Reading the interface of a minibinder against YcgJ

Our starting design is a 65-residue minibinder that lays two helices against YcgJ, a putative bacterial methyltransferase. All structures and binding outcomes here are computed by a model, and none is measured in an experiment.

Target sequence, possibly one domain of the protein: MDYTEINSKTIDRWIENGWEWGIPISHEQFSDALNGKWSMLLTPTKPVPKEWYPDLKGRKVLGLASGGGQQMPIFSALGAECTVLDYSEKQIMSDLSVADREGYEIHAIRADMTKPLPFDNDSFDLIFHPVSNSYIEDVMHVWNECYRILKKGGRLMAGLDNGINYLFDEDETVIKHRLPFNPLKEPELIESLEKEDCGIQFSHTLEEQIRGQLKAGFKLLDLYEDTNGSGFLHDHGVPTFWATLTEK

Starting binder: SVQERLERAFAVYNELMREMRRVRREAAESGEPDAAEEVAAIDELMQHVFRLHMDYVEAILAEEQ

The predicted pose of the binder on its target:
């Protein structure tokens, strides 16, 4: 079984068990967004600054690995034409369900983002890509495809792991692993991940995540750091995530 | 092309869902004693349509890979 299929099934099991990032927004939250009360997350704790968003009315937005009925409904409430791509069956079903509940149209695609994306060049004004690259080995493909499918002047909002979490198992006070963390190259790591039902996860460096976007042709406009929201690293102010705003 | 097939799939799905929502609304507003059961049956059918649509989109992509 391909590791991306393993990860898709892992996410579906997490959703069945109440995974926080698989709980769709409520009707009240959608109504709030229609009335100008909204925020979205690329990373676990910090809302994306409002100044990062262009005027969204009539704009084409792709939610890349952004399923679950959490972000696409808000973009739709703001007047965007929304497409979502996610490999999790349950995440896509949630987007279809919320769109039906609230009466908006959505283009929802269950697909593996490590394959060529099924969109023409220069198709989108904005890509919203929350933290998800830890589930794929090769992030450079994602950056190249995002660049290709964005219109000139289009923006990529990406949430990124910074690799620090992959130094640790559950005990964040003991460095357990070396970076890069890659279970396909060190198969003994798979046994540890299977015990905790973590799927197949990868660490990525600053060079892969941020420099990779520059190499794809993007200009970096802004960034911020974020933490896990709880635990020893968070309590000590250790950033474990970045968010970037880049432009074609 | 893949893009044309996807656009056709989205258009068919959106039109079907519009009609199903209309029928659901009429059932909910009917005043009949079995209105709740009819609405529940329509909701169950909509879940099947969600899955069929998702599978069809995936099948289009699989043919091009």
């Amino acid at each position: 079984m391909d590791y991306t299929e393993i990860n898709s099934k892992t996410i579906d099991r997490w959703i069945e068990n109440g995974w926080e990032w698989g709980i769709p927004i409520s009707h009240e939250q959608f109504s709030d967004a229609l009335n100008g009360k909204w925020s979205m997350l690329l990373t676990p704790t910090k809302p994306v600054p409002k100044e990062w968003y262009p005027d969204l009315k009539g704009r084409k937005v792709l939610g890349l690995a952004s399923g679950g009925g959490q972000q696409m409904p808000i973009f739709s409430a703001l007047g965007a034409e929304c497409t979502v791509l996610d490999y999790s069956e349950k995440q896509i079903m949630s987007d279809l369900s919320v769109a039906d509940r609230e009466g908006y149209e959505i283009h929802a695609i269950r697909a593996d983002m490590t394959k060529p994306l099924p969109f023409d060049n220069d198709s989108f004004d904005l890509i919203f890509h929350p933290v998800s690259n830890s589930y794929i080995e090769d992030v450079m493909h994602v950056w190249n495809e995002c660049y290709r499918i964005l219109k000139k002047g289009g923006r990529l909002m990406a949430g990124l792991d910074n690799g620090i979490n992959y130094l640790f198992d559950e005990d964040e006070t003991v460095i357990k692993h070396r970076l890069p963390f890659n279970p396909l190259k060190e198969p003994e790591l798979i046994e540890s991940l299977e015990k905790e039902d973590c799927g197949i996860q990868f660490s990525h460096t600053l060079e892969e995540q941020i420099r990779g976007q520059l190499k794809a042709g993007f200009k970096l406009l802004d960034l911020y750091e974020d933490t896990n929201g709880s635990g020893f690293l968070h309590d000590h102010g250790v950033p474990t995530f970045w968010a970037t705003l880049t432009e074609k | 092309s893949v893009q044309e097939r996807l656009e056709r799939a989205f258009a068919v799905y959106n039109e079907l869902m519009r009609e199903m929502r209309r029928v659901r609304r009429e059932a909910a507003e009917s005043g009949e004693p079995d209105a709740a059961e009819e609405v529940a049956a329509i909701d169950e059918l909509m879940q099947h349509v969600f899955r069929l649509h998702m599978d069809y989109v995936e099948a289009i992509l699989a043919e091009e890979q």

On the binder's first helix, F10 rests against target H107 and I109, Y13 meets target L96, and R18 and R21 form salt bridges with target E105 and D100, respectively. On the second, F50 and M54 cover the target helix around M93, E58 pairs with target R110, and L61 sits against target P118.

Each design is made from, and compared with, the best so far, called the reference. Residues belong to the binder unless marked as the target's.

Q: What does Q47D+F50Y do to the starting design?

A: Computed binding goes down sharply. F50 spans target M93, L96, S97 and D100, whereas tyrosine keeps only the first two. Position 47 loses its light touch on target M93, and a new hydrogen bond from Q3 to the backbone of target D120 does not compensate. Added polarity may suit this partly greasy patch poorly.

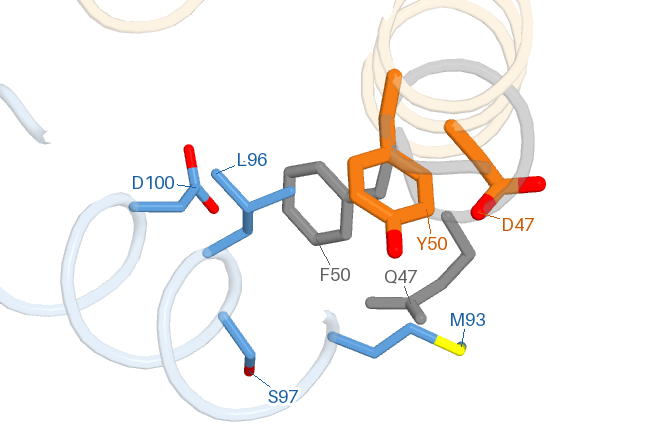
Q47D+F50Y beside target M93, L96, S97 and D100, with old side chains gray, new ones orange and target residues blue. The close-ups each come from a single predicted structure, whose polar contacts are dashed; the description keeps to bonds found in a majority of the models.

Q: How about V2L+E7Q, early in the first helix?

A: Predicted affinity increases, and this becomes the reference. Leucine settles against target P118, which the shorter valine only grazes, and Q7 brushes target H107 where glutamate has no lasting contact. Better nonpolar cover of the proline is a plausible reason, though removing a charge may also count.

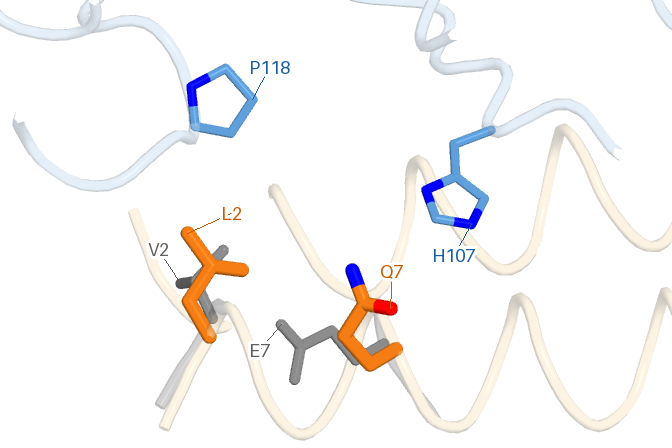
V2L+E7Q with target H107 and P118.

Q: What follows from Q47L+H53T on the second helix?

A: The design is far less likely to bind, by the model, which cannot place it reliably. In the reference, Q47 skims target M93 and H53 leans on target L96. Threonine may be too short to do the same, but there are no dependable new contacts to check.

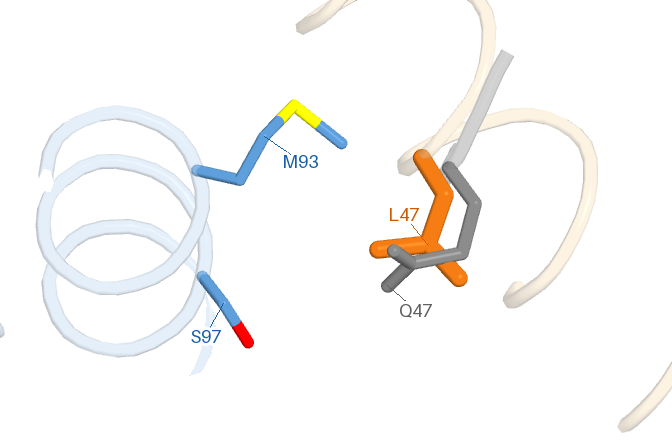
Q47L laid onto the earlier pose, near target M93 and S97.

Q: And F10H+R18I on the first?

A: The predicted effect is strongly negative, with no convincing placement. Histidine offers target H107 and I109 a smaller, more polar ring, and isoleucine cannot form the salt bridge to target E105. Either change could be responsible.

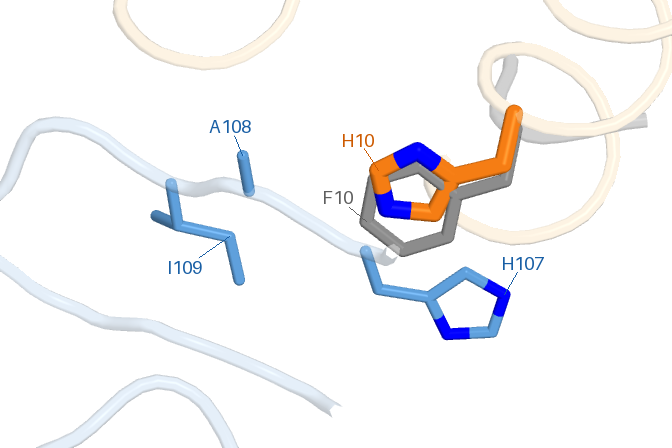
F10H laid onto the earlier pose, with target H107, A108 and I109.

Q: What would you expect of R21Q+E58G?

A: Predicted affinity decreases steeply, and the binder's position becomes uncertain. The replacements remove the charges that pair with target D100 and R110. Glycine may also loosen the second helix.

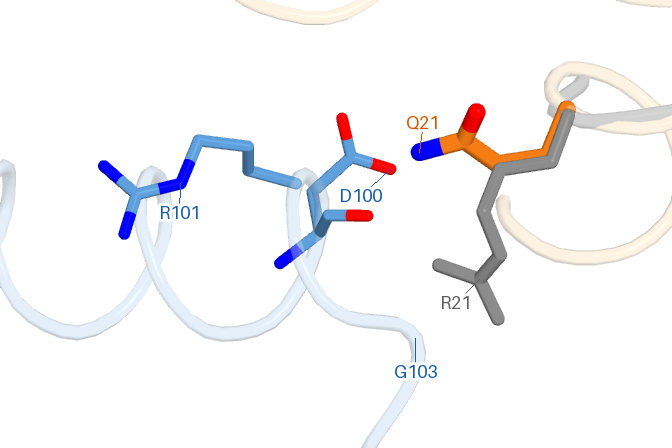
R21Q overlaid on the earlier pose, near target D100, R101 and G103.

Q: Where does Q3H+Y13W take us?

A: Computed binding goes down. In the reference, Q3 hydrogen-bonds to the backbone of target P118 and lies against target D120, while histidine keeps only a faint contact with the latter. Q65 also loses a hydrogen bond to the backbone of target P116. Tryptophan still meets target L96, so the cost may lie at the target's loop.

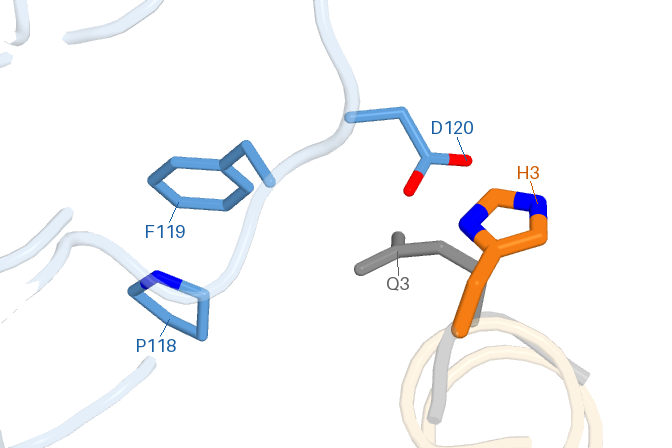
Q3H with target P118, F119 and D120.

Q: How does F50Y+V57F fare?

A: By the model, it is much less likely to bind, and no clear binding arrangement emerges. V57 normally sits against target I109, where a large ring might crowd the interface. Tyrosine at 50 has now appeared in two poor designs, though never alone.

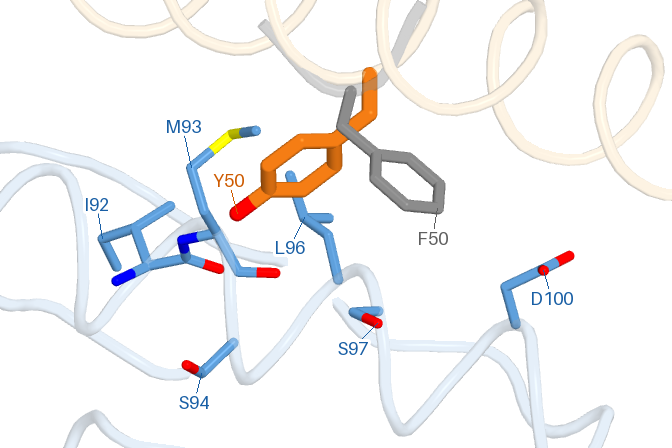
F50Y overlaid on the earlier pose, among target M93, L96, S97 and D100.

Q: What happens with R21Q+E58Q?

A: Computed binding goes far down, again without a trustworthy placement. Glutamine suits a helix, so glycine's flexibility is unlikely to be the whole explanation for R21Q+E58G. Both results suggest that at least one of the salt bridges to target D100 and R110 matters.

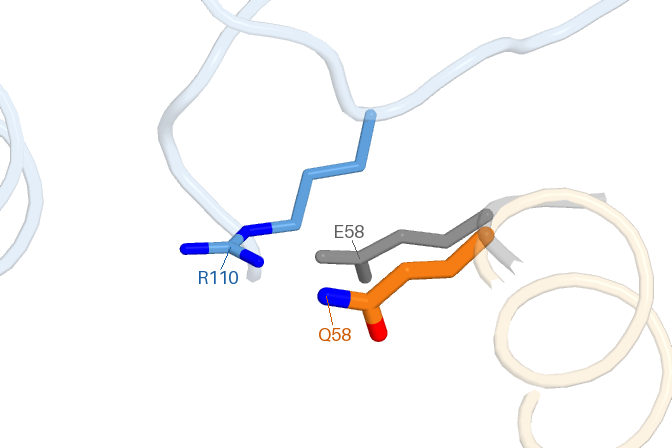
E58Q laid onto the earlier pose, opposite target R110.

Q: What about F50M+M54I, in the middle of the second helix?

A: The predicted effect is positive, and both replacements join the reference. Methionine keeps the phenylalanine's contacts with target M93, L96, S97 and D100. Isoleucine retains target I92, M93 and R110 while trading target E89 for L96. These nonpolar side chains may fit the target helix better, enough to outweigh a lost hydrogen bond between N14 and target E105.

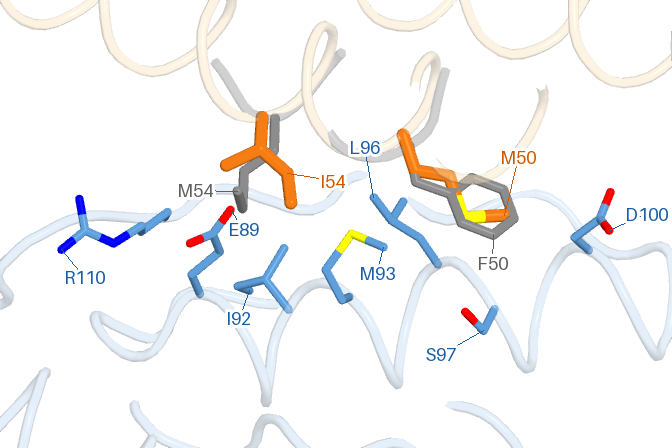
F50M+M54I with target E89, I92, M93, L96, S97, D100 and R110.

Q: How does R21H+M50H+E58Q compare?

A: Predicted affinity decreases greatly, and the model settles on no reliable complex. The charged partners of target D100 and R110 are replaced again, and a polar ring takes over from the methionine beside target M93 and L96. Since similar changes at 21 and 58 already fare badly, we learn little about H50 itself.

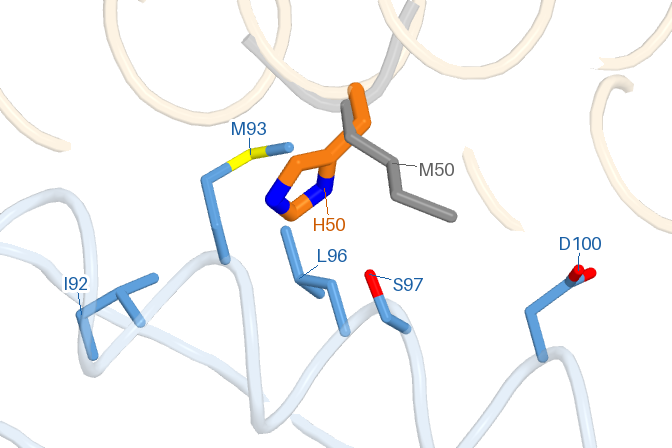
M50H overlaid on the earlier pose, with target I92, M93, L96, S97 and D100.

Q: What comes of Q3E+L6V+L61A?

A: The predicted effect is heavily negative, and the binder shifts on the target. E3 gives up target P118 and D120 and just reaches target K60, perhaps because the aspartate repels it. Position 6 moves from the edge of target P118 onto target H107, while A61 still meets the proline. Farther along, M17 leaves target D100 and R18 loses its bridge to target E105.

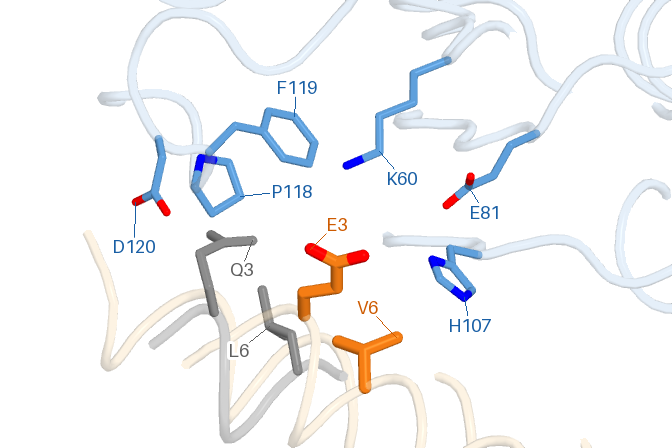
Q3E+L6V with target K60, H107, P118 and D120.

Q: And Q3E+F10R+Y13F?

A: This design is much less likely to bind, by the model. E3 has no stable partner, and R10 keeps target H107 but loses I109, a nonpolar side chain that probably prefers phenylalanine. F13 still meets target L96. The second helix gains some contacts, but L2 parts from target P118, and N14 and R18 from target E105.

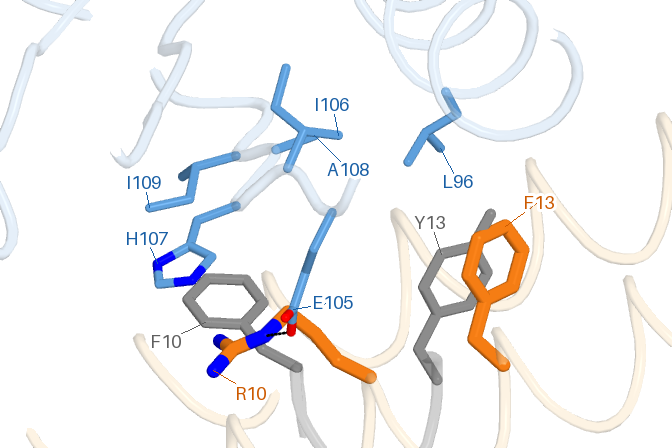
F10R+Y13F with target L96, H107 and I109.

Q: What does the model make of L6G+F10L?

A: Computed binding goes down a long way. Leucine at 10 also holds target H107 without I109, so being nonpolar seems insufficient to span both. Glycine drops the slight contact of L6 with target P118 and may weaken the helix, and Q3 lets go of target P118 and D120.

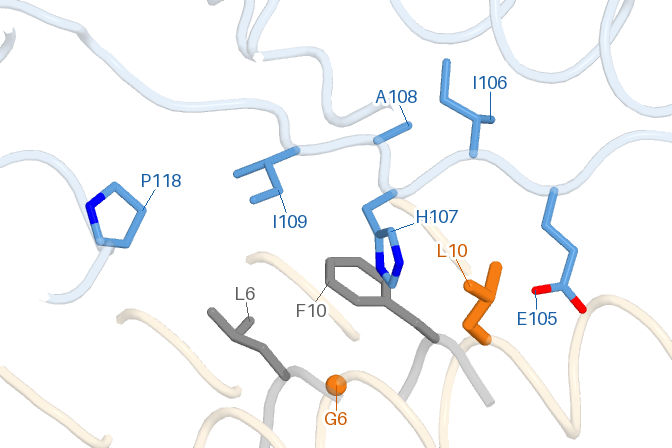
L6G+F10L with target H107, I109 and P118.

Q: How would you call Q47Y+L61E?

A: Predicted affinity decreases. Tyrosine makes fuller contact with target M93 than glutamine does, and E61 still lies against target P118, so the contacts alone do not explain the result. A charge against the nonpolar proline ring is one possible cost.

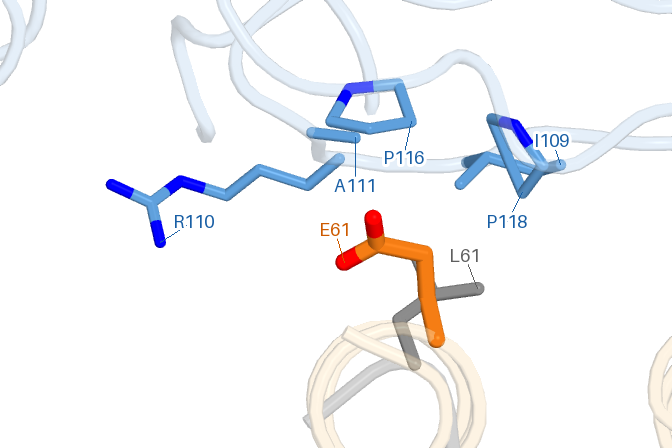
L61E with target I109, R110, P116 and P118.

Q: What is the effect of F10V+R18Q?

A: It is predicted to be strongly negative. Valine touches target E105 and H107 but misses I109, and Q18 loses the salt bridge to target E105. L2 and Q3 also come away from the target's loop, which suggests that the first helix is less well seated.

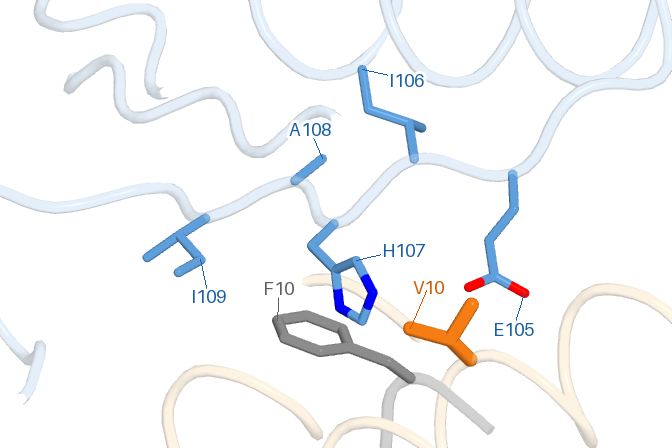
F10V beside target residues E105 through I109.

Q: Where does Q3Y+M50T land?

A: Far below the reference in computed binding. Tyrosine rests on target F119 in place of the glutamine's contacts with target P118 and D120. The short threonine reaches target M93 and L96 but no longer S97 or D100. R51 also loses target M93 and I54 loses target R110, so thinner packing may contribute.

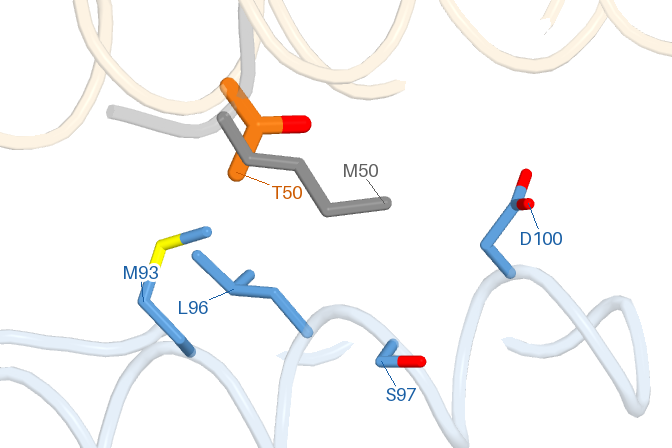
M50T with target M93, L96, S97 and D100.

Q: What do you expect from N14D+L16I+M46K?

A: Predicted affinity increases, and this becomes the reference. Where M46 hardly reaches target D100, lysine lies against it and forms a salt bridge alongside that of R21. Position 16 has no steady target contact before or after, and D14 stays against target E105, now bringing like charges together. The new salt bridge is the likeliest benefit, but no design tests it alone.

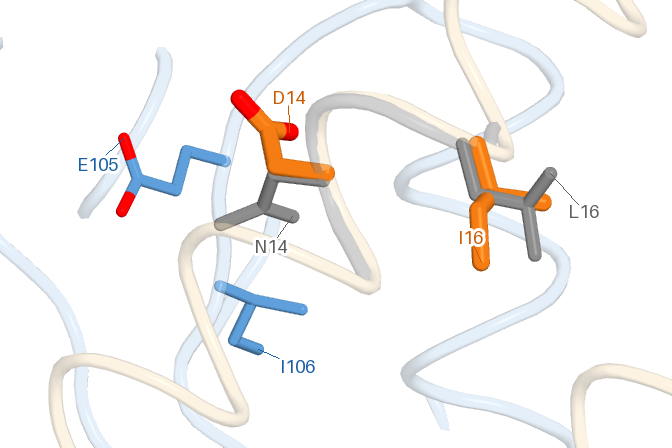
N14D+L16I with target E105 and I106.

That design is the best overall. It carries V2L+E7Q+N14D+L16I+M46K+F50M+M54I, has a confidently modelled interface, and is far more likely to bind, by the model, than the starting design.

Final binder: SLQERLQRAFAVYDEIMREMRRVRREAAESGEPDAAEEVAAIDELKQHVMRLHIDYVEAILAEEQ

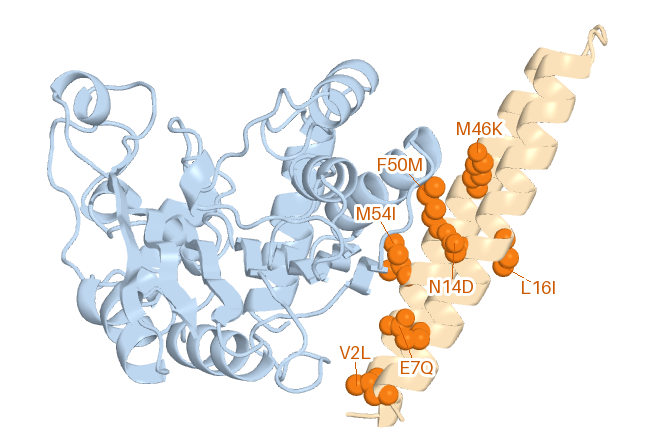
The whole final complex, with the target pale blue, the binder pale orange and side chains that differ from the start as orange spheres.

So what does this target want? The predictions favor a nonpolar center, with M50 and I54 over target M93 and L96, flanked by Y13 and H53. They favor phenylalanine at 10, the only residue tried there that is seen to span target H107 and I109, with V57 also covering that isoleucine. At the target's loop, they favor leucines at 2 and 61 against P118 and a glutamine at 3 to bond with its backbone. Around these sit complementary charges: R21 and K46 for target D100, and E58 for target R110.

The predictions disfavor designs that neutralize 21 and 58 together, replace F10 or Q3, put a polar group at 50, or shrink or charge L61. Because every design changes several residues at once, each of these preferences remains an inference.